Student: A lone phenylalanine is the only aromatic side chain at this site on the target, a DUF4440 domain-containing protein. The binder is a 74-residue helical minibinder.

The target sequence is: MPEAERDAVEAAIEGELRLLDPEVRASADLLGAQLHPEFIEFGSSGGRFDRTDVIVALTEEGARPAPPITASRMTGVRLAPDVVHLTFDTDNNGRLAHRSSLWRRTEDGWLLYFHQATPFTAPPASSLTRHG

The starting design is: SILEEFREEFEQLYKNYDQIADRLAFAKEKYEQGNPYEEYFLHGMFDLIETLEAIERQISELQIALEEYLKENN

In silico complex, binder last:
């Protein structure tokens, strides 16, 4: 039981980290292999996008150089035999977001079913004016 | 040296800024072309603009830190 739960959570975490890999983000095949057919995401600017939107747009951007995005506070819970919920934070060059992902087990493995990002502002000591 | 560390940090921040600015220009181009995914690129522009603003704040903070260092060590 504990080993099976760790395996599911570890698989979801590995999948989430693969989605940050520039090579995966630049390949429609590799990216699509991580996404559930019914995938939906609510992006950090409030947009709602499906699997096709993400694959087309991200792979067009993925070939361009970009500074790395870092993930931290990765936590996973197996909510059901076929559902893992991940929460984590990202730091995109000072733009911070809390993130939530649902991974579902399918015959093709664990796939990202839902993702949501919520931007947040660092504590006041680091919140200087934009003209600063 | 500490001054070399400041210089390296400035260079990295400017490089990060340039890369994000290039992605912003790309997203703007894709949005202006009019395509089925234009809404994704519009939201991408908003995200990239906020990221550029975050980098600008980091540059400003680093400039202040350098000025403080120079006052204390000069």
């Amino acid at each position: 039981m504990p080993e099976a739960e760790r395996d599911a959570v570890e698989a979801a975490i590995e999948g989430e980290l693969r989605l940050l890999d520039p090579e995966v983000r630049a390949s429609a095949d590799l990216l699509g292999a991580q996404l559930h057919p019914e995938f939906i995401e609510f992006g950090s600017s409030g947009g709602r996008f499906d699997r096709t939107d993400v694959i087309v747009a991200l792979t067009e951007e993925g070939a361009r150089p970009a500074p790395p995005i870092t993930a931290s506070r990765m936590t996973g819970v197996r909510l059901a035999p076929d559902v893992v919920h991940l929460t984590f934070d990202t730091d995109n060059n000072g733009r911070l977001a809390h993130r939530s992902s649902l991974w579902r087990r399918t015959e093709d493995g664990w796939l990202l079913y839902f993702h949501q990002a919520t931007p947040f502002t660092a504590p006041p000591a680091s919140s200087l004016t934009r003209h600063g | 040296s500490i001054l070399e560390e400041f210089r390296e940090e400035f260079e990295q921040l400017y490089k990060n800024y340039d890369q994000i600015a290039d992605r912003l220009a790309f997203a703007k181009e894709k949005y202006e072309q009019g395509n089925p995914y234009e809404e994704y690129f519009l939201h991408g522009m908003f995200d990239l603009i906020e990221t550029l603003e975050a980098i600008e704040r980091q540059i400003s903070e680093l400039q202040i830190a350098l000025e403080e260092y120079l006052k204390e060590n000069n």

How do they fit together?

Tutor: Every structure and binding outcome here is a computer prediction, not a measurement. Binder helix 1 follows the target from E60 to P67. Helix 2 covers that phenylalanine, F49, along with target S45, A57 and the stretch from N93 to R95. Each trial is compared with the reference, meaning the best design so far.

Student: Does N16F leave binding intact?

Tutor: No, it severely impairs predicted binding. In helix 1, binder N16 rests against target P67, whereas the variant has no reliable placement on the target. A phenyl ring may be too bulky for a spot that suits a small amide.

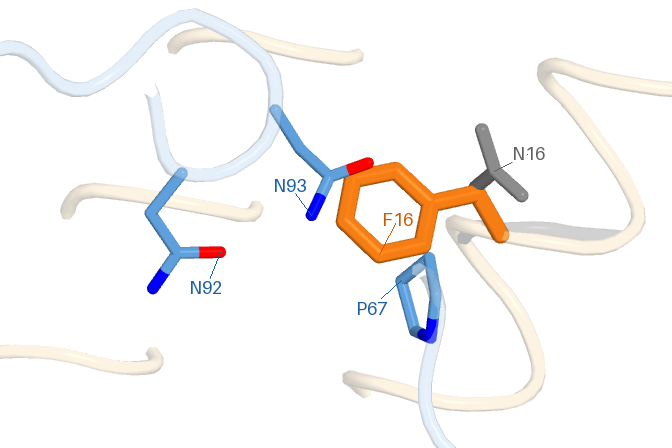
N16F laid onto the reference pose near target P67, N92 and N93, with the old side chain gray, the new one orange and target residues blue. Throughout, dashed lines are the polar contacts of just the one model drawn; the text goes by what most predictions agree on, which may be fewer bonds.

Student: Does D47N compromise recognition of the target?

Tutor: Yes, predicted recognition is badly compromised. Binder D47, in helix 2, hydrogen-bonds to target S44 and forms a salt bridge with target R95. Asparagine keeps the shape and drops the charge, but no credible complex emerges, so the contacts cannot tell us whether charge is the cause.

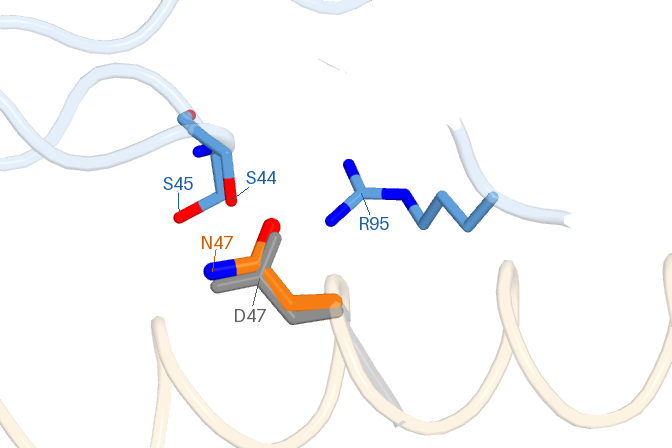
D47N overlaid on the reference pose, beside target S44, S45 and R95.

Student: Would the Y40V variant be preferred over the reference for engaging the target?

Tutor: No, the reference is predicted to bind far better. Binder Y40 lays its ring against target F49 and A57, while the variant finds no convincing fit. Valine is probably too short to cover that nonpolar patch from helix 2.

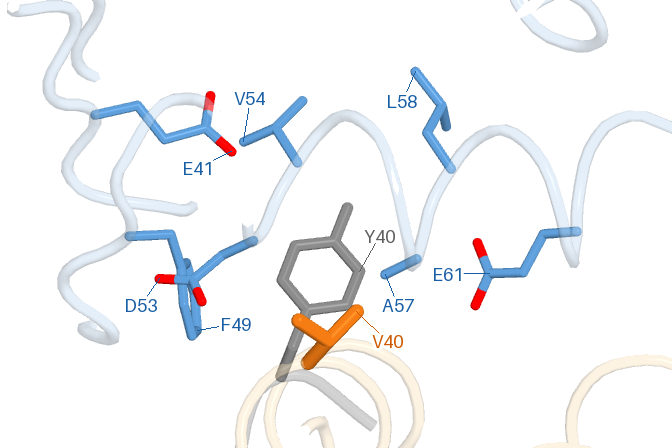
Y40V overlaid on the reference pose, with target residues including F49, D53 and A57.

Student: Judge the F41Y variant: does binding to the target drop?

Tutor: No, predicted binding climbs, and F41Y joins the reference. This helix 2 ring still touches target A57, and its new hydroxyl hydrogen-bonds to target E60. The gain likely comes from adding a polar partner without giving up the packing.

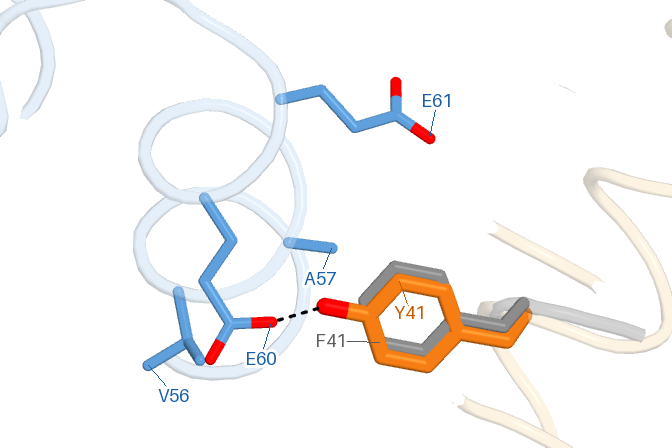
F41Y beside target V56, A57, E60 and E61.

Student: So if I introduce T51V, does binding go down?

Tutor: No, it goes up in the prediction, so T51V is carried forward. In helix 2, binder T51 only grazes target N92, N93 and R95, whereas valine settles against N92 and R95. Swapping a hydroxyl for a methyl seems to improve the fit, even though binder R23 loses its hydrogen bond to the backbone of target E61.

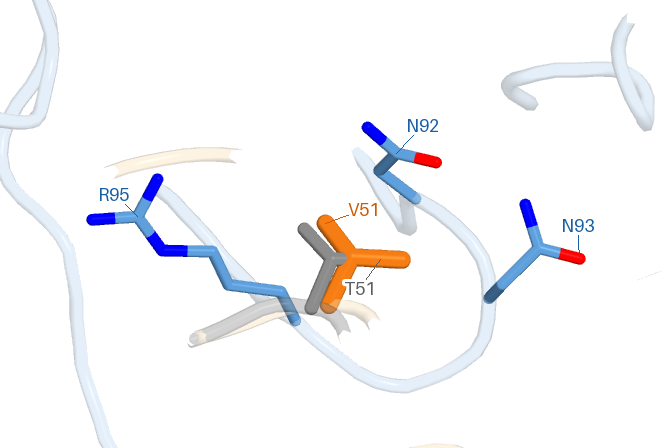
T51V beside target N92, N93 and R95.

Student: Does Y37Q leave binding intact?

Tutor: Yes, predicted binding is essentially untouched, and the reference keeps Y37. This binder loop residue lies against target T52, D53 and V56. Glutamine retains the contacts with D53 and V56, which suggests the ring is dispensable.

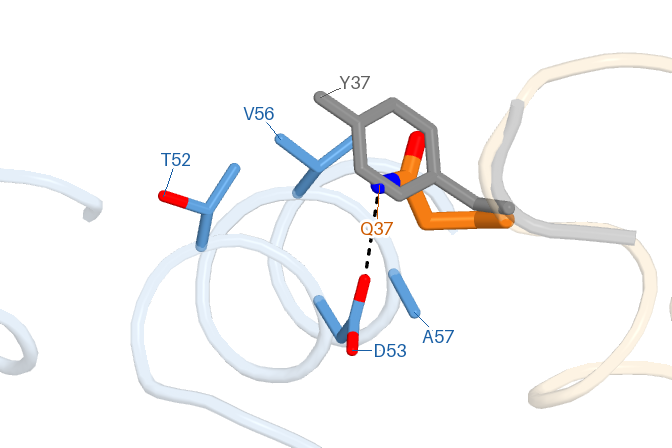
Y37Q beside target T52, D53, V56 and A57.

Student: Does E61K, on the binder, compromise recognition of the target?

Tutor: No, predicted recognition is unaffected. Neither side chain at this helix 2 position makes lasting contact with the target. Binder R23 regains its hydrogen bond to the backbone of the target's own E61, without evident benefit, and the edit is left behind.

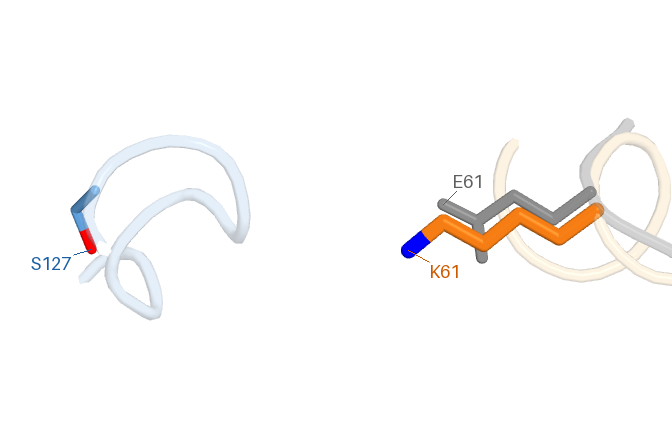
Binder E61K shown with target S127.

Student: Would R23L+G44R be preferred over the reference?

Tutor: Yes, it is predicted to bind better, and both edits are kept. In helix 1, binder R23 forms a salt bridge with target E61 and hydrogen-bonds to the backbone of target R64 and P65. Leucine instead leans on E61 and R64, and binder D22 loses its salt bridge to R64. In helix 2, where G44 has no stable contact, the new arginine takes over the bridge to E61. The pair may divide packing and charge pairing between them, but neither edit can be credited alone.

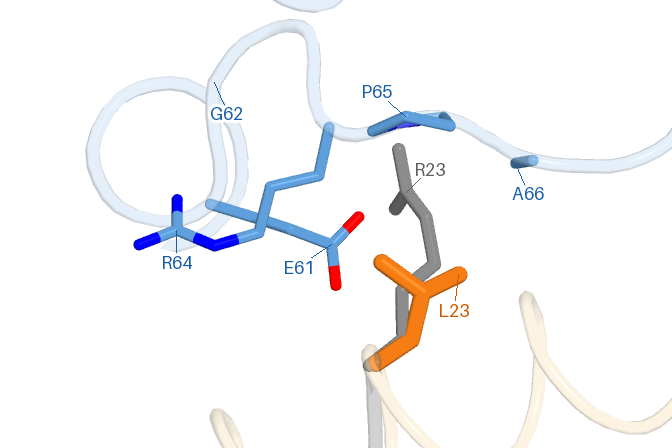
R23L beside target E61, R64, P65 and A66.

Student: Judge Y41K: does binding drop?

Tutor: Yes, predicted binding drops steeply. Binder Y41 touches target A57 and hydrogen-bonds to target E60, while the lysine variant cannot be placed with confidence. Lysine could in principle pair with E60, but phenylalanine and tyrosine both support a complex, so the ring appears to be what matters most.

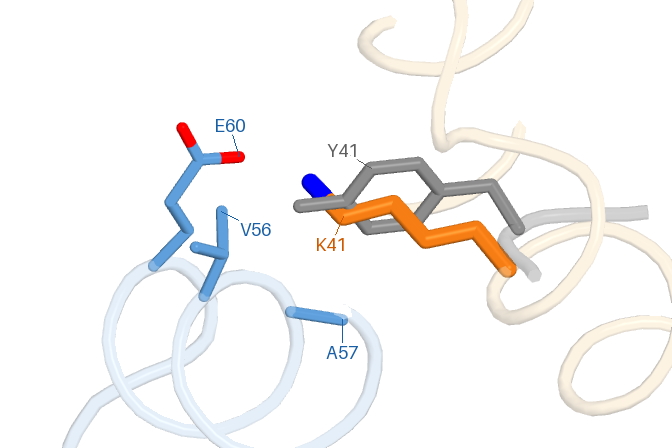
Y41K overlaid on the reference pose, near target V56, A57 and E60.

Student: If I introduce F6W, does binding go down?

Tutor: No, it is predicted to hold steady, and the reference stands. Neither ring at this early helix 1 position engages the target consistently, so the extra bulk apparently has nothing to work on.

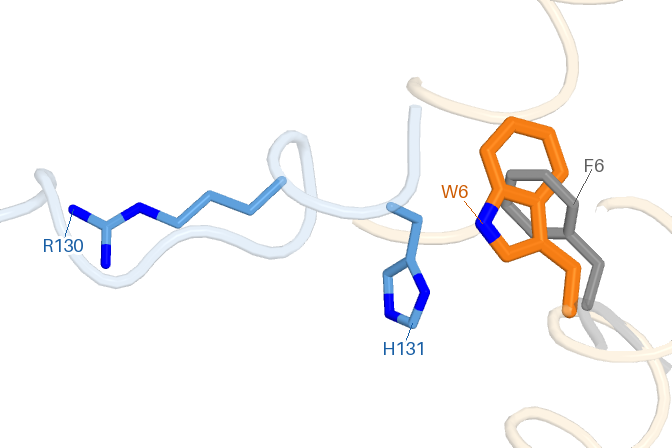
F6W shown with target R130 and H131.

Student: Does R44I leave binding intact?

Tutor: No, it greatly impairs predicted binding. Binder R44 forms a salt bridge with target E61, which isoleucine hardly reaches, and a new hydrogen bond from binder D47 to target S44 does not compensate. With leucine at binder position 23, the edit probably leaves that glutamate without a positive partner.

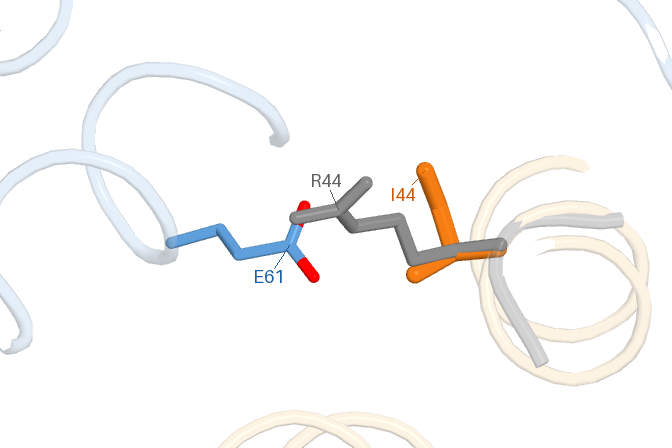
R44I beside target E61.

Student: Does E68I compromise recognition?

Tutor: No, modelled recognition is unaffected, and the edit is not adopted. Binder position 68 lies toward the end of helix 2, where neither glutamate nor isoleucine keeps a contact with the target.

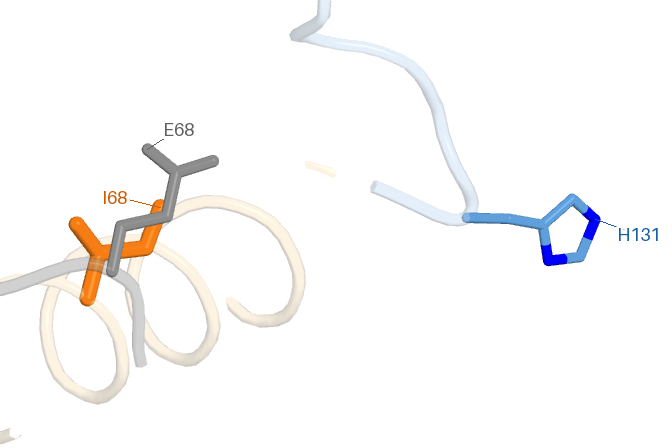
E68I shown with target H131.

Student: Would E9D be preferred over the reference for engaging the target?

Tutor: No, neither is predicted to bind better. Binder E9, in helix 1, forms a salt bridge with target R130. The shorter aspartate preserves it and adds a hydrogen bond to target H131, so an extra contact in this area seems to be worth little.

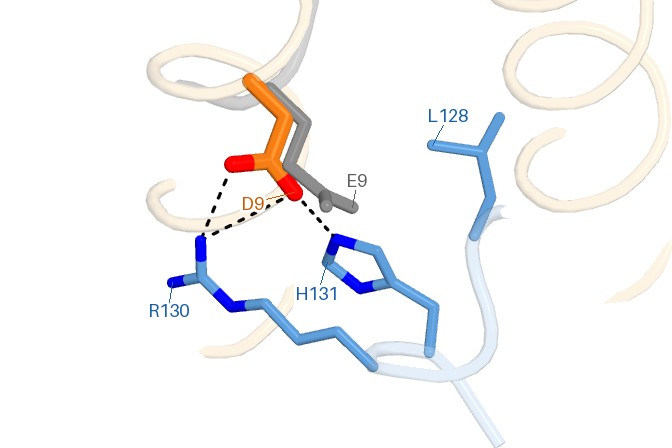
E9D beside target L128, R130 and H131.

Student: Judge E9R+H43Y: does binding to the target drop?

Tutor: No, computed binding holds steady, and neither edit is kept. Binder R9 gives up the salt bridge to target R130. In helix 2, binder H43 hydrogen-bonds to target S45 and sits against S45, G47 and F49. Tyrosine loses those bonds but covers the same surface plus G46. Elsewhere, binder N16 gains a hydrogen bond to target N93, and binder D47 a backbone hydrogen bond to S45. Losses and gains may cancel, though the two edits' effects cannot be separated.

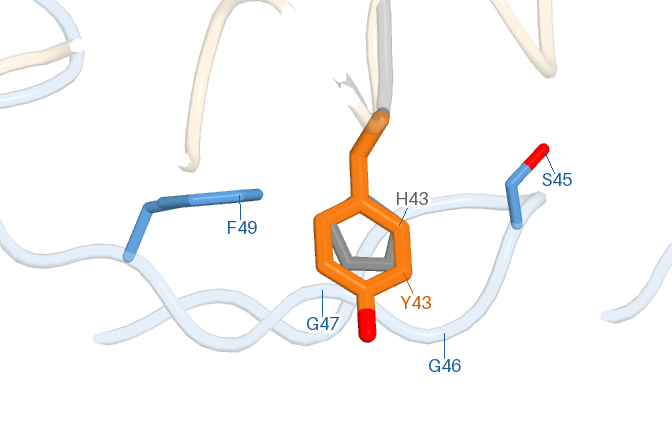
H43Y beside target S45, G46, G47 and F49.

Student: So if I introduce D47T, does binding go down?

Tutor: No, it stays level in the prediction, and D47 remains. Threonine loses the salt bridge to target R95 and the hydrogen bond to the backbone of target S45, yet still rests against R95. Binder E50 picks up a salt bridge to that arginine, which may make up the difference.

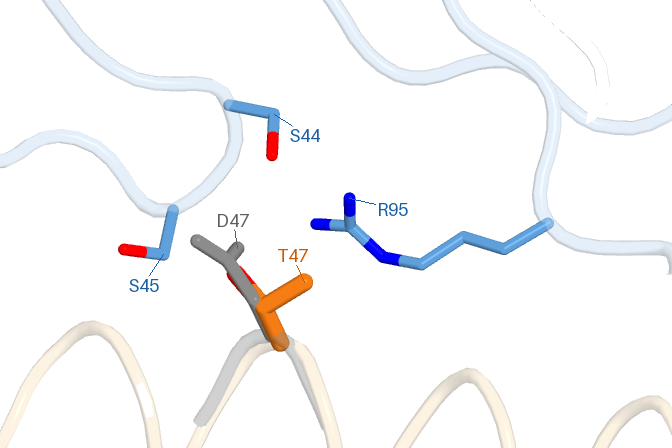
D47T beside target S44, S45 and R95.

Student: Does Y40N+H43N leave binding intact?

Tutor: No, predicted binding is heavily impaired. Binder Y40 and H43 both touch target F49, with Y40 also reaching A57 and H43 bonding to S45. With two asparagines, no dependable bound arrangement appears. Losing ring coverage of F49 would fit the Y40V result, but the blame cannot be assigned to either edit alone.

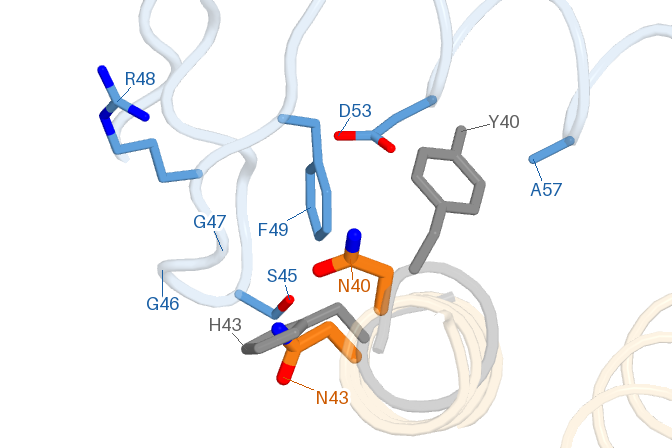
Y40N+H43N overlaid on the reference pose, near target S45, G47, F49 and A57.

Student: Does F6D compromise recognition of the target?

Tutor: No, recognition is expected to be unaffected, and the reference is unchanged. Binder F6 has no persistent contact, while aspartate forms a salt bridge with target R130 and a hydrogen bond with H131. As with E9D, new contacts at the target's tail appear to add little.

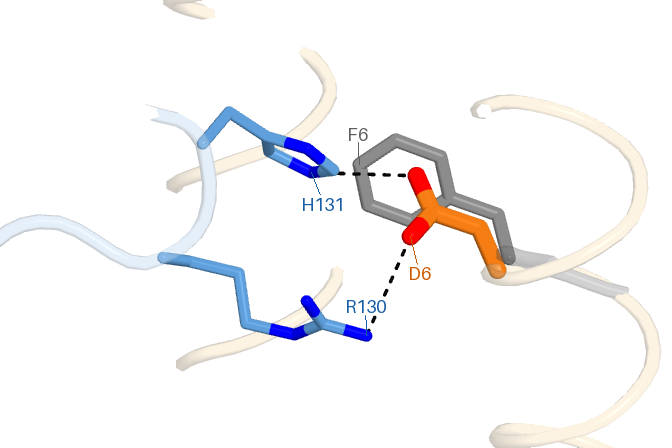
F6D beside target R130 and H131.

Student: Would D47L be preferred over the reference?

Tutor: No, the two are predicted to bind about equally. Leucine gives up aspartate's polar bonds to target S45 and R95 but stays against R95, and binder E50 again supplies a salt bridge there. Binder H43 gains contact with target G46, while binder R44 comes near the like-charged target R25. Since threonine and leucine are both tolerated, this reference seems not to need a charge at position 47. D47N belongs to the starting background, and the contacts leave its large loss unexplained.

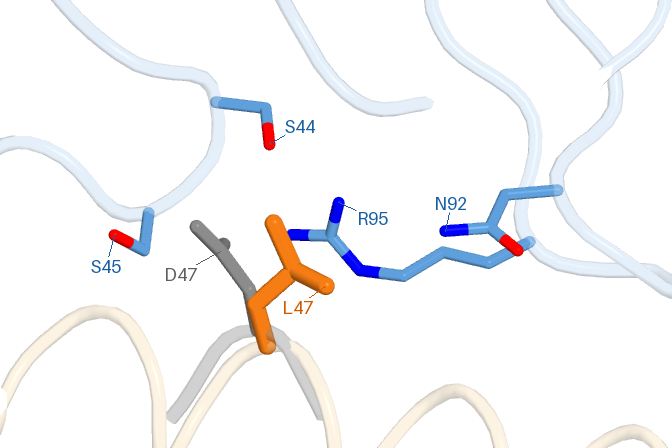
D47L beside target S44, S45, N92 and R95.

Student: Which design comes out best overall?

Tutor: The one carrying F41Y+T51V+R23L+G44R. It is predicted to bind far better than the start, and its interface is modelled with confidence.

Its sequence is: SILEEFREEFEQLYKNYDQIADLLAFAKEKYEQGNPYEEYYLHRMFDLIEVLEAIERQISELQIALEEYLKENN

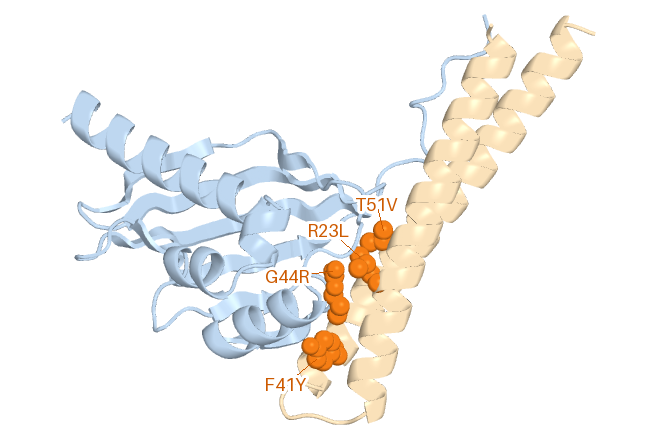
The whole final complex, with the target pale blue, the binder pale orange and the side chains that differ from the start as orange spheres.

Student: What does this target want from a binder?

Tutor: The predictions favor aromatic rings on helix 2: Y40 over target F49 and A57, and Y41 over A57 with its hydroxyl reaching target E60. Beside them, binder H43 covers target S45, G47 and F49, and tyrosine is tolerated there, at least alongside E9R. They also favor a positive partner for target E61, best supplied here by binder R44 together with L23, and a small nonpolar V51 against target N92 and R95.

Binder position 47 accepts aspartate, threonine or leucine in the best design, perhaps because E50 can also pair with R95. Binder positions 6, 9, 37, 61 and 68 appear indifferent to the edits tried. The predictions argue against a bulky ring in place of N16 beside target P67, small side chains at 40, lysine at 41, isoleucine in place of R44 and, at least in the starting design, asparagine at 47.